Q: The target is a bacterial DUF1353 domain-containing protein: MWITDVHVTDVDGSFGDFMLEEALVYMDGNDKEWITPPLFVSDLSSIPALLRPFIPKTILGKAPWLHDYLYRTQPEGVTRKRADQLFKEGALDEGMPHWKSHIMYRGLRLGGWMAWRKNKKLISSGVA

The starting binder is a nanobody: EVQLVESGGGLVQAGGSLRLSCVASGITISGHELAWYRQPPGNERDWVATIYLDRTAYADSVKGRFTVSRDNAKNTLYLQMNSLEPEDTATYYCWDYDALIWGQGTLVTVSS

This is the structural model for those sequences.
């Protein structure tokens, strides 16, 4: 269940980047709260390019923001599978049709690993 | 080698103040989105504050007490922590959203 609405603005001089004006809060089915902090900047690149046309153009989807945040930060104990499940769950909760949410989820499982692996390598190399 | 190195942590009594620093080397942080996170003992790492350009944002638990700032000429991110409470006890980490790099952390212990 989404606790907050999404509020975004364009980032000056950055084509395709948007910034959250306020925190985005999702409560999952286990009563765990998932917070995407305000000022988080994203081009939503955690979603494979082939899948992006399925995301509503005129309604800034909440699920893509949480998904990109999890792919970028990879919190301890959060798997790529869990991040993709949260996308599906969150998309259904904001009114995405079940057939579309299934297509999106399967696409993320098959194609999202490249973004996850790239980000994981960057995070790991900075700890050395 | 690209690094973020935190300093300024320590033991402080409740009501006290500390100023944390995060010095970047191997990259220039000007224009980057930077954040402070903290990890209380035995708990998950929680977001504390973000600075991007001239914009700042804070977690509700620290709003009004903590101030994030940056000095681009010194390639340094700061966190001024005032009115510290025992609940603020944690290892504090700086994070660069653009470089995807964590600092090593600096321990802050607030005693009652």
């Amino acid at each position: 269940m989404w606790i907050t609405d999404v509020h975004v603005t364009d980032v000056d001089g950055s084509f395709g980047d948007f910034m959250l004006e306020e925190a985005l809060v999702y409560m999952d089915g286990n009563d765990k709260e998932w917070i995407t902090p305000p000022l988080f900047v994203s081009d939503l690149s955690s979603i494979p390019a082939l899948l992006r046309p399925f995301i509503p153009k005129t309604i800034l989807g909440k699920a893509p923001w949480l998904h990109d945040y999890l792919y970028r930060t990879q919190p301890e104990g959060v798997t790529r599978k869990r991040a993709d499940q949260l996308f599906k769950e969150g998309a259904l909760d904001e009114g995405m049709p079940h057939w579309k949410s299934h297509i999106m989820y399967r696409g993320l499982r098959l194609g999202g690993w490249m973004a996850w692996r790239k980000n994981k390598k960057l995070i790991s190399s900075g700890v050395a | 080698e690209v690094q973020l190195v935190e300093s300024g942590g320590g033991l402080v009594q409740a009501g006290g103040s500390l100023r944390l620093s995060c010095v970047a080397s191997g990259i220039t942080i000007s224009g980057h989105e930077l954040a402070w996170y903290r990890q209380p003992p035995g708990n998950e790492r929680d977001w504390v504050a973000t600075i991007y350009l001239d914009r700042t944002a804070y977690a509700d638990s620290v709003k009004g007490r903590f101030t994030v700032s940056r000095d681009n000429a010194k390639n340094t991110l700061y966190l001024q922590m005032n009115s510290l409470e025992p609940e603020d006890t944690a290892t504090y980490y700086c994070w660069d959203y653009d470089a995807l790099i964590w600092g090593q952390g600096t321990l802050v212990t607030v005693s009652s």

How does it sit?

A: All structures and outcomes here are computed, not measured, and numbering is sequential along each chain. Binder E33, T50, Y52, R55 and A57 gather around the target's L39–V41 strand. From the framework, W47 covers target P37 and P38, Y37 hydrogen-bonds to target Y69, and E44 pairs with target K32. CDR3 reaches target F40 and the helices bearing R72 and L122. Each mutant is compared with the template, the best design so far.

Q: In the binder's CDR2, T50 rests on target L39, and Y52 on target V11, M19 and V41. What is the predicted impact of T50H+Y52F?

A: Predicted binding strength falls sharply, with no reliable pose. Histidine may crowd the strand, or the tyrosine hydroxyl may matter.

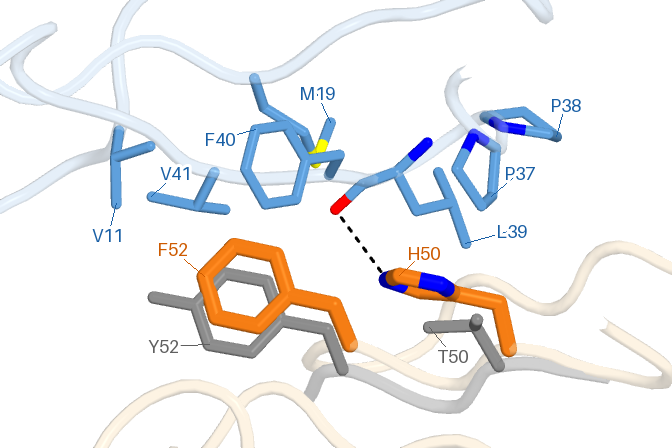
T50H+Y52F near target M19, L39 and V41, with old side chains gray, new ones orange and target residues blue. Only one of the repeated predictions is pictured each time, with dashes for its possible hydrogen bonds; some don't hold up in repeat predictions, and the text doesn't count them.

Q: Binder L100, in CDR3, touches target N119 and L122. How does L100I affect recognition?

A: Predicted recognition looks essentially the same. Isoleucine also reaches target R72 and I123, and binder R55 picks up target M19, but the extra contacts bring no clear benefit.

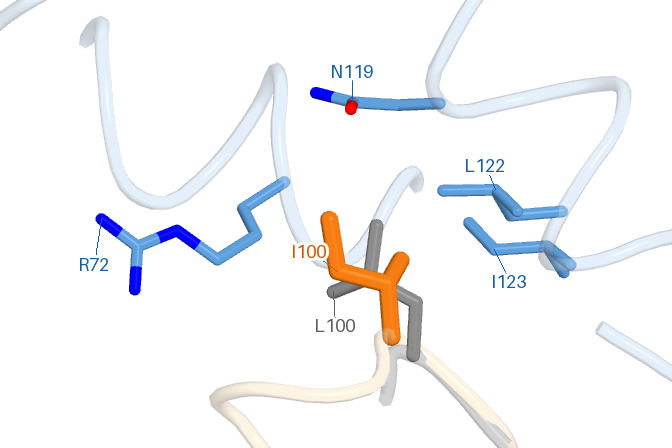
L100I with target R72, N119, L122 and I123.

Q: Binder E33, in CDR1, touches target V41 and hydrogen-bonds to its backbone, while Y52 covers the V11/M19/V41 patch. Is E33D+Y52W tighter, looser or the same?

A: Far looser, by prediction, and the placement is uncertain. Aspartate may fall short of the backbone, and tryptophan may be too bulky.

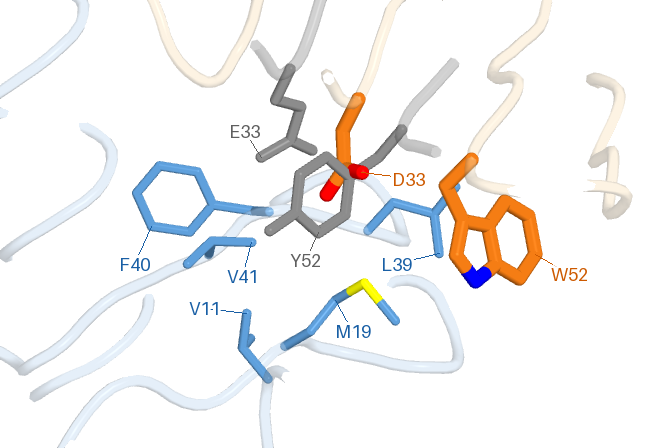
E33D+Y52W near target V11, M19 and V41.

Q: Binder T50 lies on target L39, which binder T56 only grazes. How is binding affected by T50E+T56S?

A: Very negatively in the model, which finds no convincing pose. A charge pressed against leucine is the likelier culprit, though the substitutions are not separated.

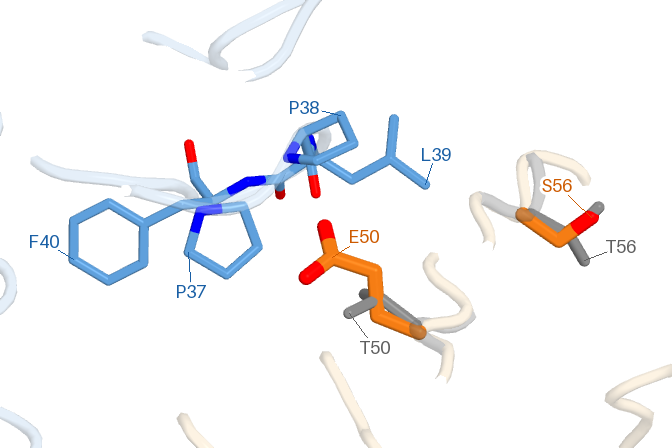
T50E+T56S overlaid on the template's pose, near target P38 and L39.

Q: Binder I29, in CDR1, makes no lasting contact. Y97, in CDR3, touches target F40, and its backbone hydrogen-bonds to target R72. What does I29L+Y97F do?

A: Predicted binding strength increases, and this mutant becomes the template. F97 keeps both contacts and adds target Y69, so a purely nonpolar ring may suit this aromatic site. L29 stays off the target, but an indirect contribution remains possible.

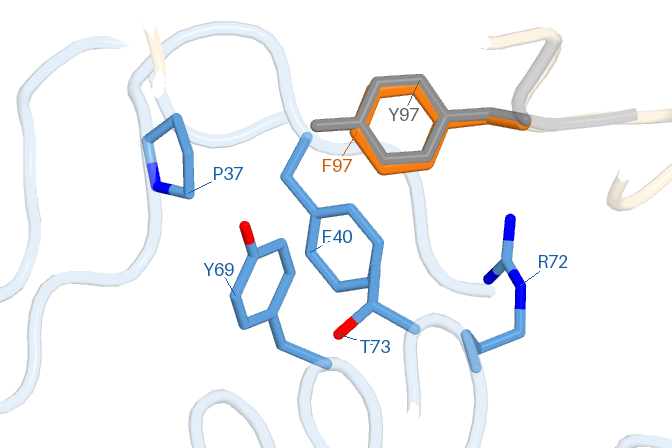
Y97F with target F40, Y69 and R72.

Q: Binder R55 forms a salt bridge with target E21 and touches L39, while binder L100 meets target N119 and L122. What happens to recognition with R55L+L100M?

A: Predicted recognition suffers. L55 lies against target M19 and L39, and M100 adds target R72 and I123. The lost salt bridge is a plausible cause, though methionine may share the blame.

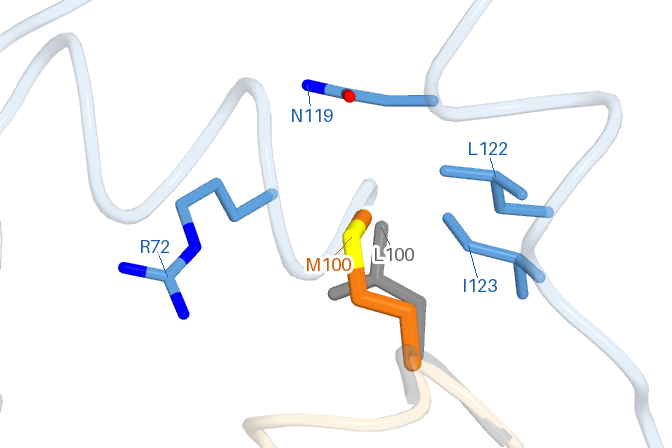
L100M with target R72, N119, L122 and I123.

Q: In this template, binder E33 hydrogen-bonds to the backbone of both target F40 and V41, and L100 still meets target N119 and L122. What is the verdict on E33D+L100R?

A: Much looser, the model says, with no dependable pose. Besides the shortened acid at 33, a positive charge near target R72 could be unfavorable.

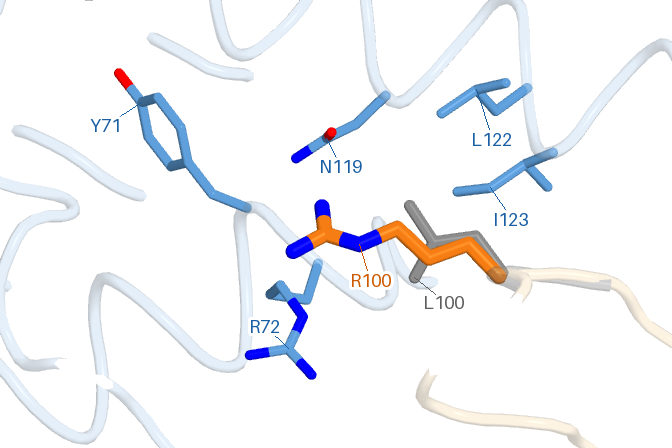
L100R overlaid on the template's pose, near target R72, N119 and L122.

Q: Binder W95, in CDR3, leans on target T73. How does W95N affect binding?

A: Very negatively, by prediction, and no trustworthy pose emerges. Asparagine probably cannot replace the broad ring, which may also support the binder's own loop.

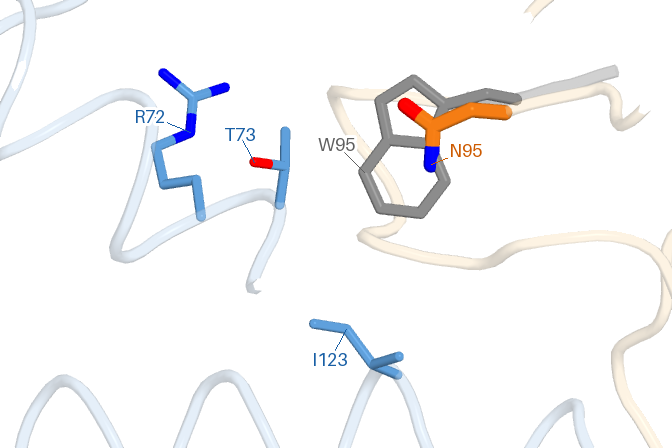
W95N near target R72, T73 and I123.

Q: What is the impact of T50A+Y52W, where the binder's threonine meets target L39 and its tyrosine meets V11, M19 and V41?

A: Computed binding strength drops steeply, leaving the pose unresolved. Alanine may leave a gap and tryptophan may overfill its site. Either could be responsible.

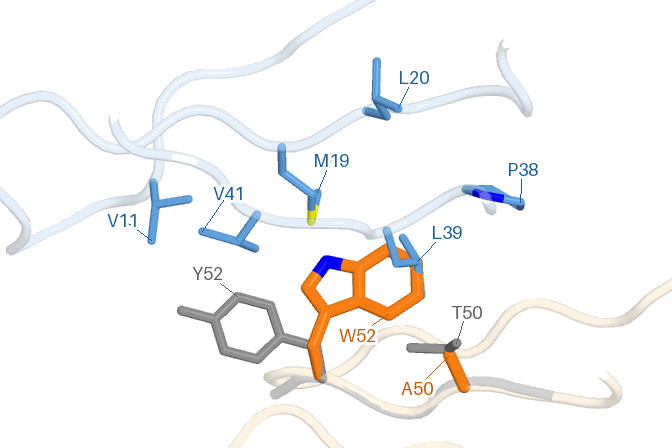
T50A+Y52W overlaid on the template's pose, near target M19, L39 and V41.

Q: Binder E33 holds the target's F40–V41 backbone, and Y52 the nonpolar patch beside it. How does E33L+Y52M change recognition?

A: Predicted recognition suffers badly, and the binder has no clear placement. Leucine's side chain cannot hydrogen-bond, and methionine lacks a flat ring, so two anchors may go at once.

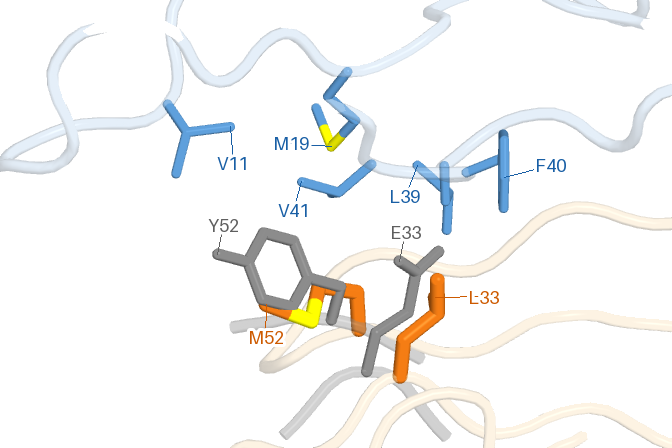
E33L+Y52M near target V11, M19, F40 and V41.

Q: Binder F97 lies against target F40 and Y69, and E33 bonds to the neighboring strand. Is E33M+F97L tighter or looser?

A: It is predicted to be far looser, again without a credible pose. Losing the polar group at 33, the aromatic ring at 97, or both could explain it.

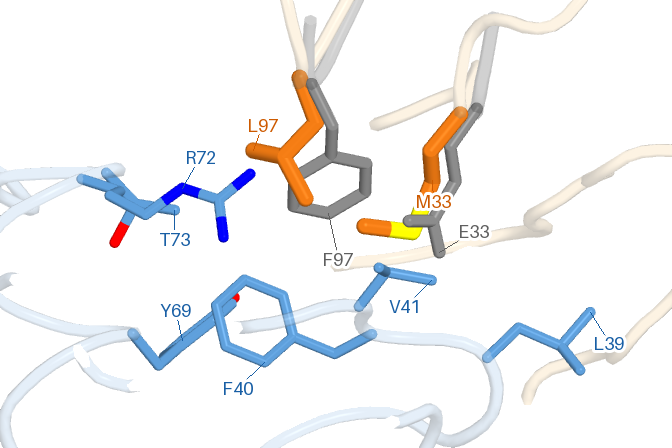
E33M+F97L near target F40, V41 and Y69.

Q: Binder T56 brushes target L39, and L100 sits on target N119 and L122. How is binding affected by T56V+L100Y?

A: Negatively, in the prediction. V56 remains marginal, while Y100 adds target I123 and a hydrogen bond to R72. These contacts do not explain the decline.

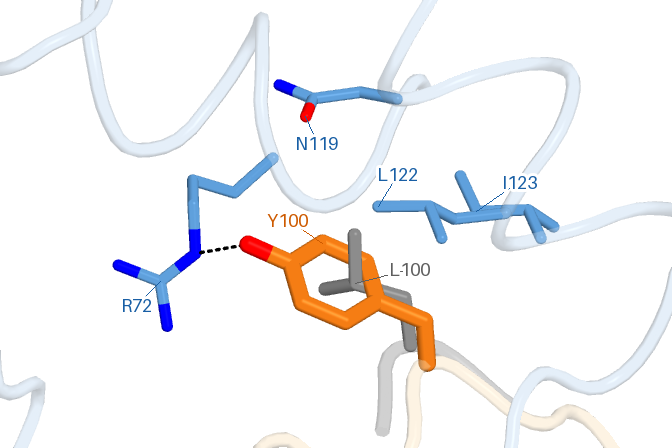
L100Y with target R72, N119, L122 and I123.

Q: What is the impact of L100Q alone, at that same binder contact with target N119 and L122?

A: Predicted binding strength decreases. Glutamine keeps L122 and hydrogen-bonds to target N119 and the R72 backbone, while binder Y52 loses target V11. The new bonds may not repay the cost of taking an amide out of water.

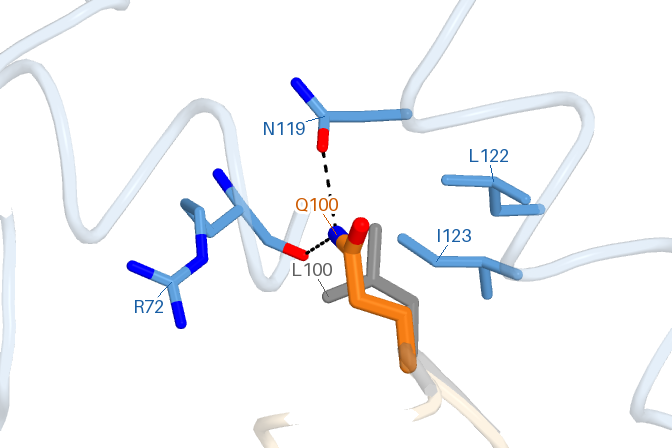
L100Q with target R72, N119, L122 and I123.

Q: Binder T28, in CDR1, has no persistent target contact. What does T28D do to recognition?

A: Modelled recognition is about the same. Aspartate also stays clear of the target, which probably explains the indifference.

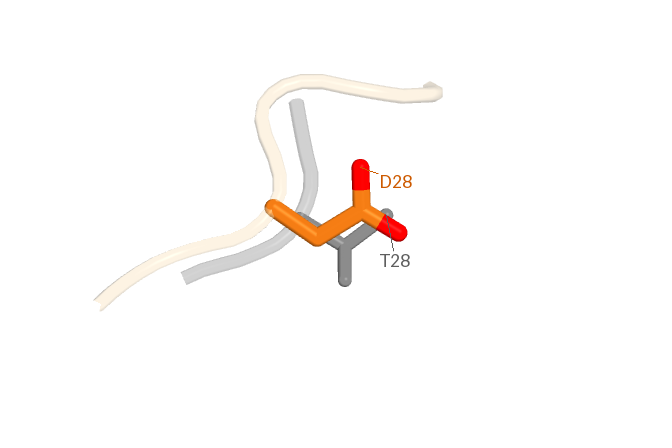
T28D, with no target residue near enough to draw.

Q: What is the verdict on E33D alone, shortening the binder side chain that bonds to the target's F40–V41 backbone?

A: Far looser, as predicted, with no settled pose. The shorter acid may hold its charge where it cannot pair well. This substitution could by itself account for both earlier mutants containing it.

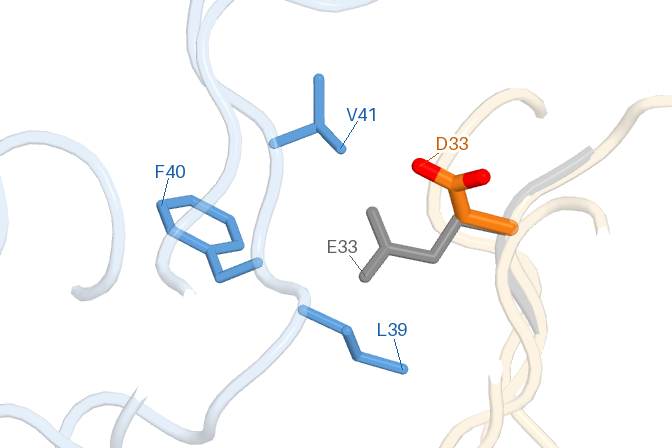
E33D overlaid on the template's pose, near target L39, F40 and V41.

Q: Binder L100 touches target N119 and L122, and I101 touches target G126. How does L100I+I101R affect binding?

A: Positively, by prediction, and both substitutions enter the template. I100 again adds target R72 and I123. R101 lies along target S125 and G126, hydrogen-bonding to S125 and the L122 backbone. Since L100I alone changed little in an earlier template, arginine's grip on this helix probably supplies the gain.

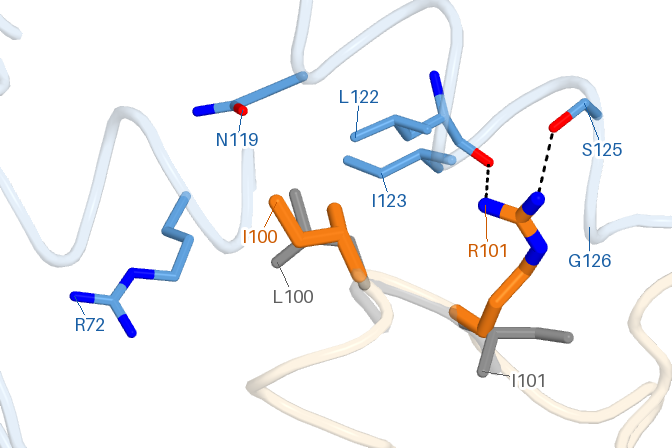
L100I+I101R with target R72, L122, I123, S125 and G126.

Q: Binder E33 now touches target V41 and hydrogen-bonds to its backbone. What is the impact of E33N?

A: Predicted binding strength increases, so this becomes the template. N33 keeps those contacts and also bonds to the target's L39 backbone, while binder F97 now presses against target R72. Asparagine is about aspartate's size, so shortness alone seems not to explain E33D. A neutral amide can both donate and accept hydrogen bonds, which suits an exposed strand edge.

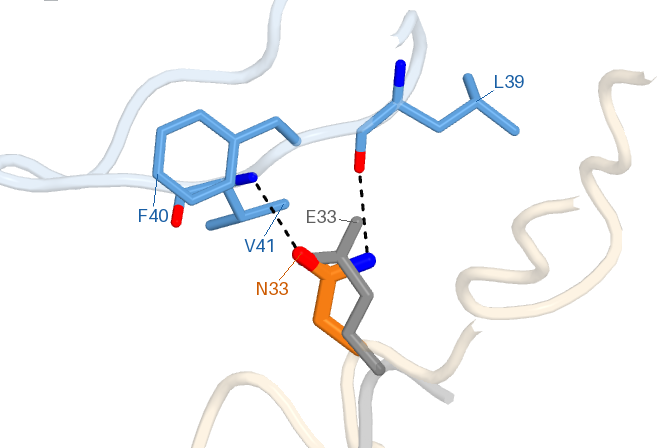
E33N with target L39, F40 and V41.

Q: Which design is best overall?

A: That last mutant, carrying I29L+E33N+Y97F+L100I+I101R. Its predicted binding is far better than the starting design's, though the modelled interface is only moderately certain.

Its sequence is: EVQLVESGGGLVQAGGSLRLSCVASGITLSGHNLAWYRQPPGNERDWVATIYLDRTAYADSVKGRFTVSRDNAKNTLYLQMNSLEPEDTATYYCWDFDAIRWGQGTLVTVSS

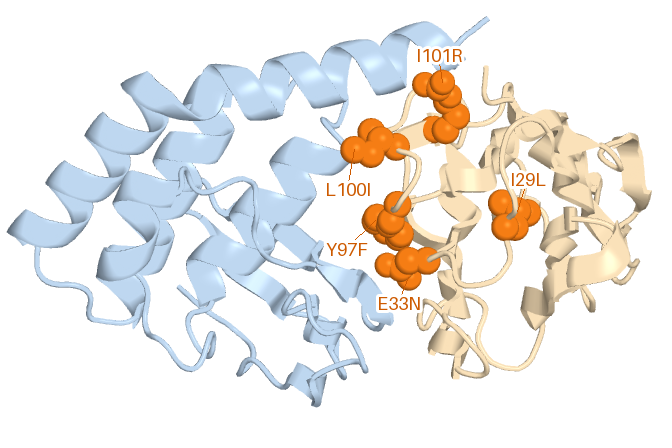
The final complex, with the target pale blue, the binder pale orange and side chains that differ from the start as orange spheres.

Q: What does this target want from a binder?

A: Along the target's strand, the predictions favor a neutral amide at binder position 33, with T50 on target L39, Y52 on the nonpolar patch and R55 paired with target E21. The evidence for keeping those three comes only from double mutants. Framework Y37, E44 and W47 also make contacts but are untested.

In CDR3, the predictions favor tryptophan at 95, phenylalanine at 97 beside the target's aromatic rings, leucine or isoleucine at 100, and arginine at 101 to bond with the helix. They argue against aspartate at 33, asparagine at 95 and glutamine at 100, and against assuming that extra contacts always help.